Designing a nanobody against an ASCH domain-containing protein

The target is an ASCH domain-containing protein from Paenibacillaceae: MLFKGYILEGIANSTISLAFRRWSKARVKKGSQLHTSIGLIEIMSIVIVADTEITESDVVLAGFSTRSALFKELDSFSQEGDIYRIGVSRVGADPREELRERDILTDAEWSNLLIRLGRLDRASSSGPWTSEFLKLIDKHPGVRSTELAAAIGWETEKLKLNVRKLKNLGLTISLGTGYQISPRGKALMDKF

Starting nanobody, numbered sequentially along the chain: QVQLQESGGGLVQAGGSLRLSCAASGSTLGIVDTGWYRQAPGKEREFVAAIELGGDTKYADSVKGRFTISRDNAKNTVYLQMNSLKPEDTAVYYCAVKLFLNLSKLYWGQGTQVTVSS

Predicted complex (target, then binder):
């Protein structure tokens, strides 16, 4: 199982955590370790999925801008066989899960997160923004920051600074182009 | 759904005090702002005081120094302590909340009458 250079960069910085393959049989298993130019990569999971089970979040976590780009890549591996969704991670990554993956919180932890978002909104001279940015990013994964800013009447650099504050709370993920909602950010939006 | 129940209104002489309560029930976890508003007969509803989830408070200029908003998290209740009451404070007092992801909408209680006699 081989990875393109930009995929390896994404795995190394934790922006990519999935790979998709079409195989007639599984070529790796959970716990397999792969030698790469960034060190060892471990297979964290492997499951057969239907094409309808592949979410927009999955597409982005696999390093693709669009669903069609992912399916074009799948067809290059094989014309036949099952679609495998494969979790990948660099060996020696902090086993404490990335904050963006912490999507099961107690009521007290949810309240503390809402307090922190309220502080960010209160500090803004442009008024409250955190919930609107989360909705915007959830609706428009992978859209350029210039386009997001224009859509809501913000200056691009100010939008980028504020999205970084959401990223520091583990709520968003920066992509090669644009952003997406993290598992933690999605849980927040679904909770309320 | 969130539900709000106001209490503590009534008749009081000028210079007196009342404490209003707003008890929240149902889906209360998402409440990020709780406020008091009032409406006198023939007038528009106006802001009185608010407390944010983190504890920060705001007051209308007309009540600053006389009214104090506070919260008891264990009871899911927000209080408005009203001191040095004036006849001009006579109104129906409403509790209202904002919910996360719905910040453009206020969710209102039924209101409680406060009457300050001279």
């Amino acid at each position: 199982m081989l990875f393109k250079g930009y995929i390896l960069e994404g795995i190394a910085n934790s922006t990519i955590s999935l790979a998709f393959r079409r195989w007639s049989k599984a070529r790796v298993k959970k716990g397999s370790q792969l030698h790469t130019s960034i060190g060892l990569i471990e297979i964290m999971s492997i499951v057969i999925v239907a094409d309808t089970e592949i979410t927009e979040s999955d597409v982005v976590l696999a390093g693709f801008s669009t669903r069609s780009a992912l399916f074009k890549e799948l067809d290059s591996f094989s014309q036949e066989g099952d679609i495998y969704r494969i979790g990948v991670s660099r060996v020696g990554a902090d086993p404490r899960e990335e904050l963006r993956e912490r999507d099961i919180l107690t009521d007290a932890e949810w309240s503390n997160l809402l307090i922190r978002l309220g502080r960010l909104d209160r500090a803004s001279s442009s008024g409250p923004w955190t919930s609107e940015f989360l909705k915007l990013i959830d609706k428009h994964p992978g859209v350029r920051s210039t386009e997001l800013a224009a859509a809501i009447g913000w200056e691009t650099e100010k939008l980028k600074l504020n999205v970084r504050k959401l990223k520091n709370l583990g709520l968003t993920i920066s992509l090669g182009t644009g952003y997406q909602i993290s598992p933690r950010g999605k849980a927040l939006m679904d909770k309320f | 759904q969130v539900q709000l129940q106001e209490s503590g209104g009534g008749l009081v002489q000028a210079g007196g005090s009342l404490r209003l309560s707003c008890a929240a029930s149902g889906s209360t976890l998402g409440i990020v702002d709780t406020g008091w508003y009032r409406q006198a007969p023939g007038k528009e509803r106006e802001f009185v005081a608010a407390i944010e989830l983190g504890g920060d408070t705001k007051y209308a200029d007309s009540v600053k120094g006389r009214f104090t908003i506070s919260r008891d998290n264990a009871k899911n209740t927000v209080y408005l302590q009203m001191n040095s009451l004036k006849p001009e404070d006579t109104a129906v007092y409403y509790c209202a909340v904002k919910l996360f992801l719905n910040l453009s909408k206020l969710y209102w209680g039924q209101g409680t009458q406060v009457t300050v006699s001279s």

All structures here are computed, so every effect on binding is a prediction, not a measurement.

Problem: What happens when the starting nanobody, the initial baseline, receives p.Gly54Arg and p.Asp56Ala in CDR2 and p.Leu101Thr in CDR3?

Solution: The modelled interface deteriorates sharply, and the binder cannot be placed reliably. In the baseline, Gly54 grazes target Ile115, Asp56 forms a salt bridge with target Arg122, and Leu101 rests against target Ser131, Lys135, Met189 and Phe192. No single edit can be blamed.

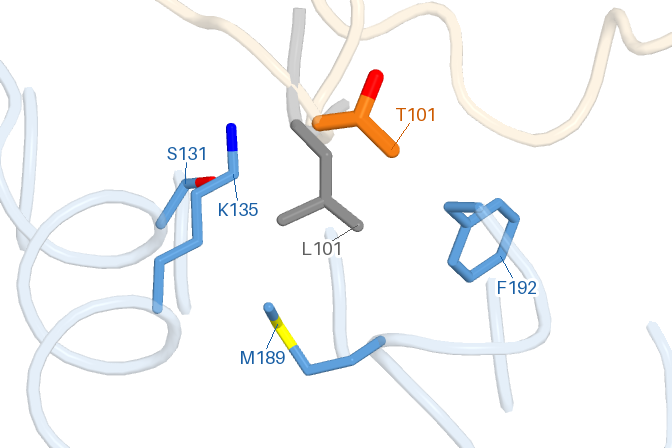
p.Leu101Thr near target Ser131, Lys135, Met189 and Phe192, with the old side chain gray, the new one orange and target residues blue. Here and below, any dashes link polar atoms that lie close in one sampled model; the text counts only contacts that most of the models share.

Problem: How does p.Leu29Tyr in CDR1 fare?

Solution: It is predicted to be damaging. Leucine nestles against target Asp107, Trp110 and Phe192, whereas the tyrosine variant has no dependable placement. A larger ring with a polar tip may fit this patch poorly.

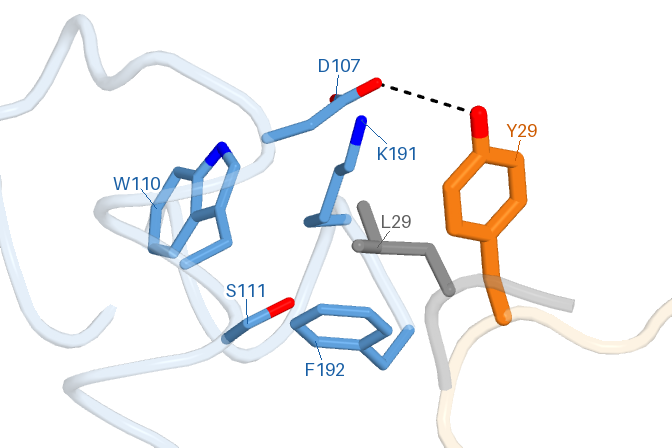
p.Leu29Tyr with target Asp107, Trp110 and Phe192.

Problem: What follows from combining p.Thr28Ile, p.Glu52Arg and p.Leu101Trp, one in each CDR?

Solution: The variant is predicted to bind more weakly. Position 28 has no stable contact either way. At 52, a salt bridge with target Arg122 becomes a pairing of positive charges, a plausible but unisolated cause. Trp101 keeps a backbone hydrogen bond to target Lys135 and adds a bond to Phe192's backbone, but binder Leu29 loses target Trp110 and binder Phe100 loses Phe192.

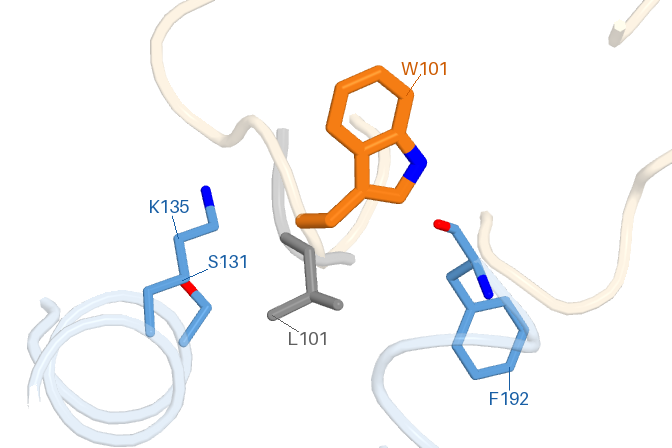
p.Leu101Trp with target Ser131, Lys135 and Phe192, the old binder overlaid on the new pose.

Problem: What does p.Gly30Asp do in CDR1?

Solution: It is predicted to be severely damaging, leaving the binder's position uncertain. Gly30 brushes target Leu114 and Phe192, nonpolar neighbors that may offer neither room for a side chain nor a partner for its charge.

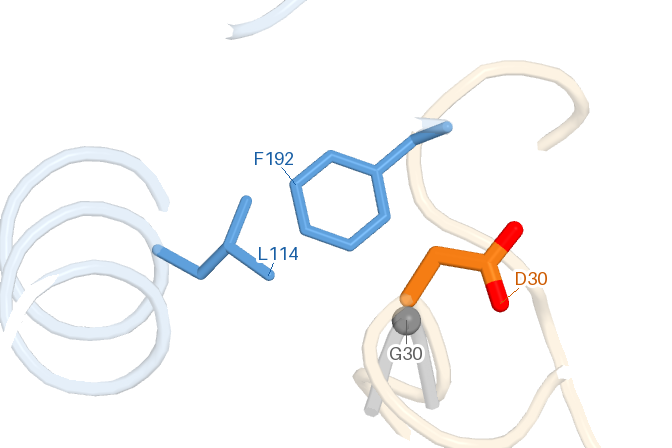
p.Gly30Asp beside target Leu114 and Phe192.

Problem: How does the complex respond to p.Phe100Pro in CDR3?

Solution: The modelled interface deteriorates greatly, and no credible arrangement emerges. Phe100 lies against target Leu114, Leu117, Ser131, Leu188 and Phe192. Proline probably cannot fill this largely hydrophobic site, and it also constrains the backbone.

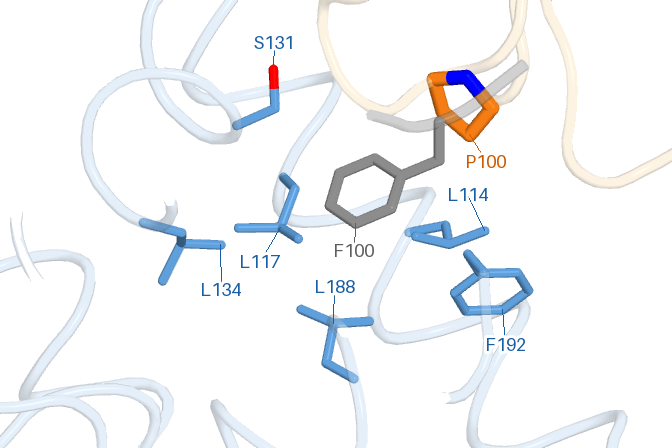
p.Phe100Pro overlaid on the earlier pose, among target Leu114, Leu117, Leu188 and Phe192.

Problem: What about p.Leu101Ser, next door in CDR3?

Solution: The modelled interface improves, and this variant becomes the baseline. Serine gives up leucine's packing but keeps the backbone hydrogen bond to target Lys135. Binder Leu103 now reaches target Pro128 and Ser131, although binder Asp56 loses its salt bridge. The smaller residue may let the loop settle differently.

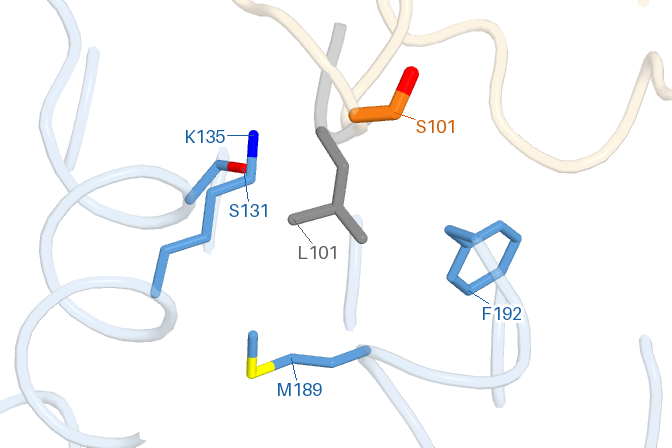
p.Leu101Ser with target Ser131, Lys135, Met189 and Phe192.

Problem: What is the effect of shortening a CDR2 acid with p.Glu52Asp?

Solution: The edit is predicted to be tolerated, with no real gain, so Glu52 stays. Aspartate retains the salt bridge to target Arg122 without glutamate's packing, and binder Leu29 loses target Trp110. Charge seems to matter more here than length.

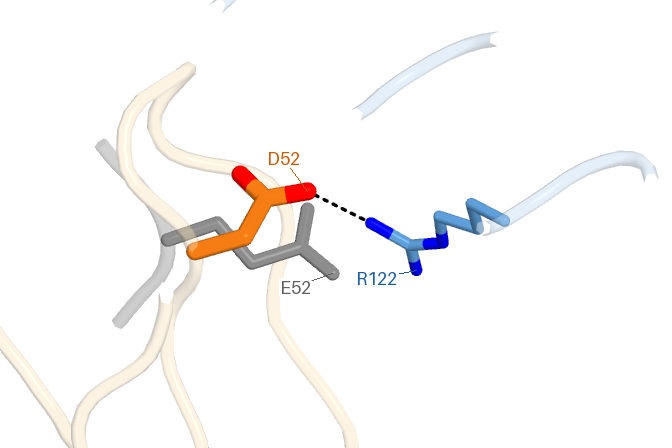
p.Glu52Asp facing target Arg122.

Problem: Where does p.Leu29Asp lead?

Solution: This variant is predicted to bind more weakly. The binder adopts another pose, with Asp29 merely skimming target Ala151, Ile152 and Gly153. A carboxylate presumably suits neither the aromatic rings nor the acidic Asp107 of leucine's original site.

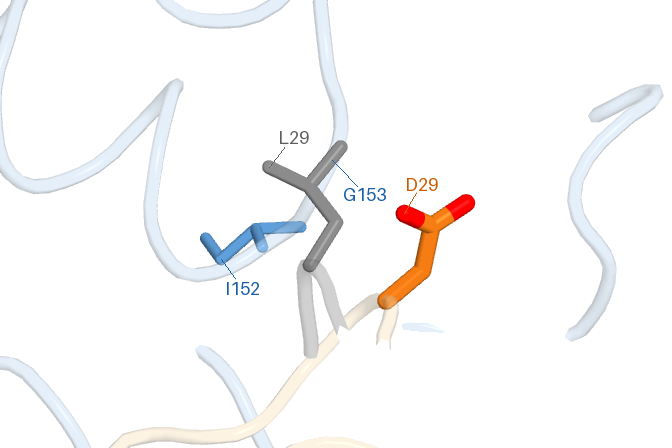
p.Leu29Asp near target Ile152 and Gly153, the old binder overlaid on the new pose.

Problem: How does p.Gly30Pro affect CDR1?

Solution: The modelled interface deteriorates drastically. Glycine's light contact with target Leu114 and Phe192 gives way to an unreliable pose. Since aspartate also does badly, the position may require glycine's small size or backbone freedom.

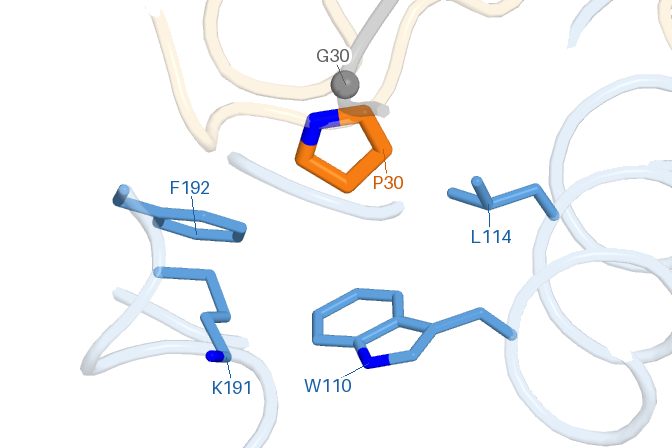
p.Gly30Pro with target Trp110, Leu114 and Phe192.

Problem: What comes of p.Leu29Val, p.Gly30Ala and p.Phe100Ser together?

Solution: Much weaker binding is predicted, with no trustworthy placement. The edits shrink two hydrophobic side chains that meet target Phe192 and enlarge the glycine that grazes it. Each could be harmful, but their effects cannot be separated.

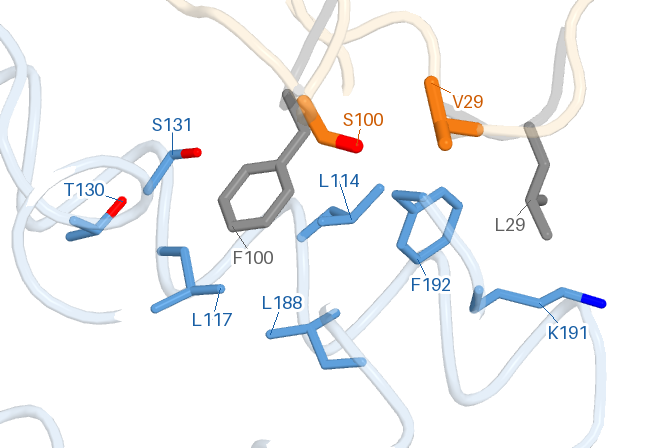
p.Phe100Ser and p.Leu29Val overlaid on the earlier pose, near target Leu114, Leu117, Leu188 and Phe192.

Problem: What does p.Gly54Ser change in CDR2?

Solution: The modelled interface is essentially unchanged, and the baseline keeps glycine. Serine adds a glancing contact with target Arg122 to the faint one with Ile115, suggesting a peripheral position with room for a small side chain.

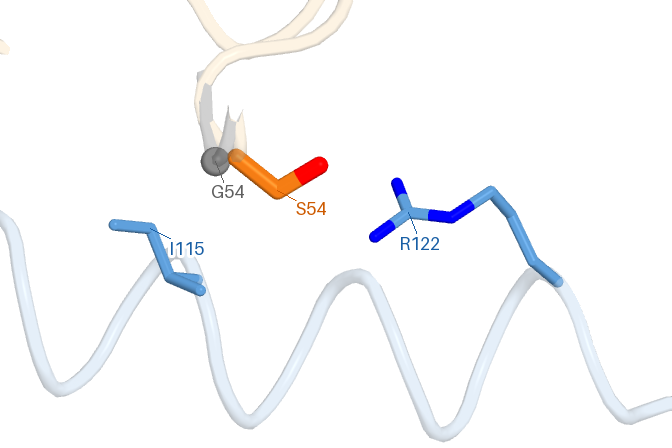
p.Gly54Ser beside target Ile115 and Arg122.

Problem: What results from p.Asp33Phe in CDR1?

Solution: The edit is predicted to be advantageous and joins the baseline. Neither aspartate nor phenylalanine touches the target consistently, so the contacts do not explain the gain.

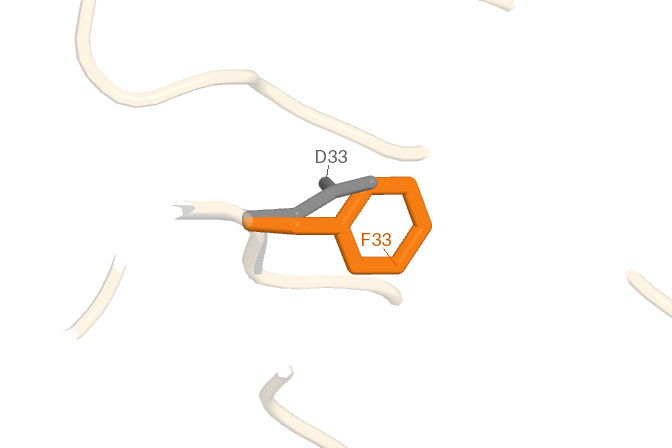
p.Asp33Phe, the old binder overlaid on the new pose, with no target residue close enough to draw.

Problem: What if p.Leu29Gly removes that side chain altogether?

Solution: The edit is predicted to be highly damaging, and the pose becomes doubtful. Glycine has no side chain to offer target Asp107, Trp110 and Phe192, and may also loosen the loop.

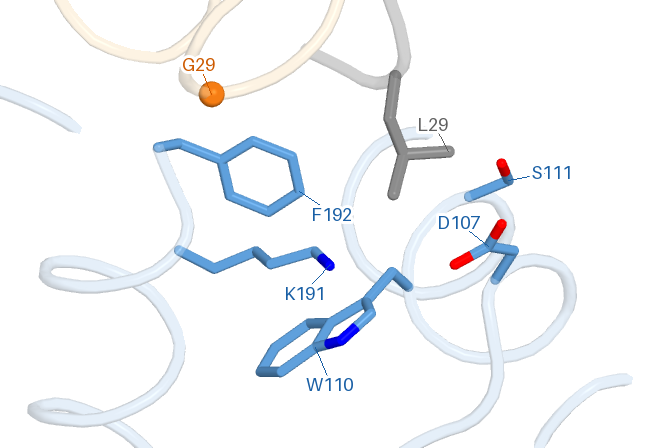
p.Leu29Gly overlaid on the earlier pose, near target Asp107, Trp110 and Phe192.

Problem: How does a larger ring, p.Phe100Trp, perform?

Solution: It is predicted to be tolerated but no better, so Phe100 remains. Tryptophan preserves the packing, which in this baseline includes target Leu134, and the backbone hydrogen bond to target Ser131, while adding a bond to target Thr130. Binder Ser101 gains a backbone bond to Ser131, and binder Leu103 loses touch with that residue. Either aromatic ring appears to fill the site.

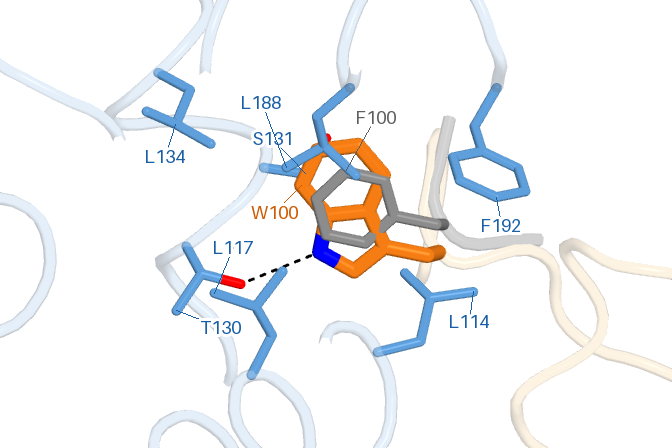
p.Phe100Trp among target Leu114, Leu117, Thr130, Ser131, Leu134, Leu188 and Phe192.

Problem: What does p.Leu29Ala do?

Solution: Binding is predicted to be weaker. Alanine still meets target Phe192 but no longer reaches Asp107 or Trp110. Together with the other replacements here, this suggests that the patch favors a medium-sized hydrophobic side chain.

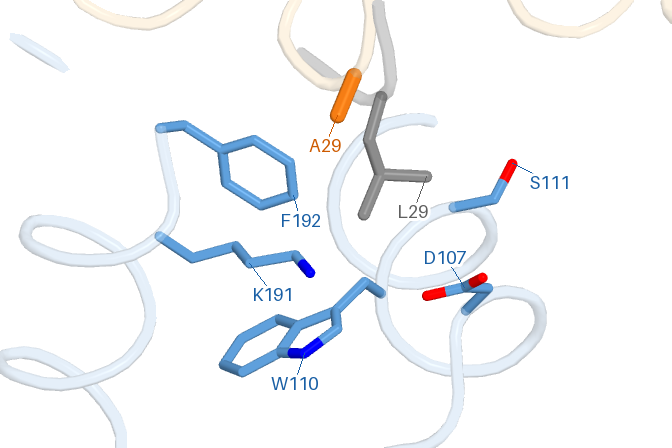
p.Leu29Ala with target Asp107, Trp110 and Phe192.

Problem: How do p.Asp56Phe in CDR2 and p.Asn102Ser and p.Leu103Pro in CDR3 fare together?

Solution: The variant is predicted to bind more tightly and becomes the baseline. Asp56's salt bridge with target Arg122, present again in the preceding baseline, is exchanged for phenylalanine packing; aromatic rings often lie well against arginine. Position 102 makes no lasting contact before or after, and Pro103 keeps target Ser131 while releasing Pro128. The gain belongs to the three edits as a set.

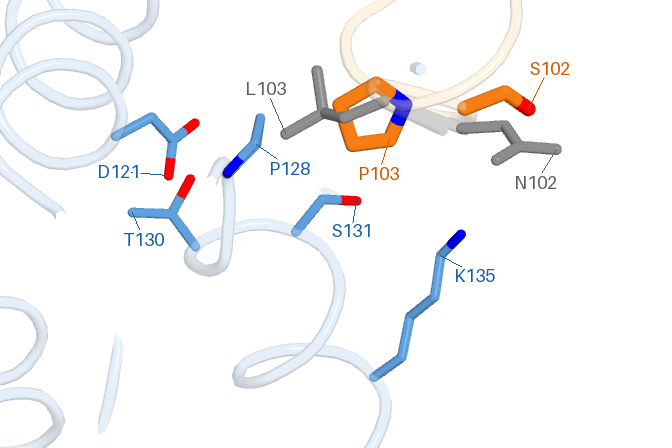
p.Leu103Pro and p.Asn102Ser near target Pro128, Thr130, Ser131 and Lys135.

The best design carries p.Asp33Phe, p.Asp56Phe, p.Leu101Ser, p.Asn102Ser and p.Leu103Pro. Its interface is modelled with confidence, and it is predicted to bind much more tightly than the starting nanobody.

Final sequence: QVQLQESGGGLVQAGGSLRLSCAASGSTLGIVFTGWYRQAPGKEREFVAAIELGGFTKYADSVKGRFTISRDNAKNTVYLQMNSLKPEDTAVYYCAVKLFSSPSKLYWGQGTQVTVSS

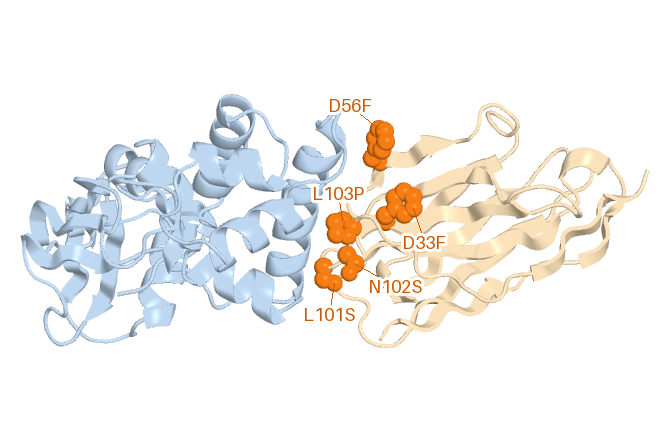
The whole final complex, with the target pale blue, the binder pale orange and side chains that differ from the start as orange spheres.

For this mostly helical target surface, the predictions favor two hydrophobic anchors: a large aromatic at binder position 100, among target Leu114, Leu117, Leu188 and Phe192, and leucine at 29, against target Trp110 and Phe192. Binder Val32 and Leu53, never varied, also cover Leu114. Target Arg122 is suited by an acid at binder position 52 and accepts phenylalanine at 56. Serine is preferred to leucine at 101, where the backbone bonds to target Lys135, and phenylalanine to aspartate at 33, for unclear reasons. The predictions argue against replacing Gly30, against smaller, charged or bulkier polar residues at 29, against proline at 100 and, more tentatively, against a positive charge facing Arg122.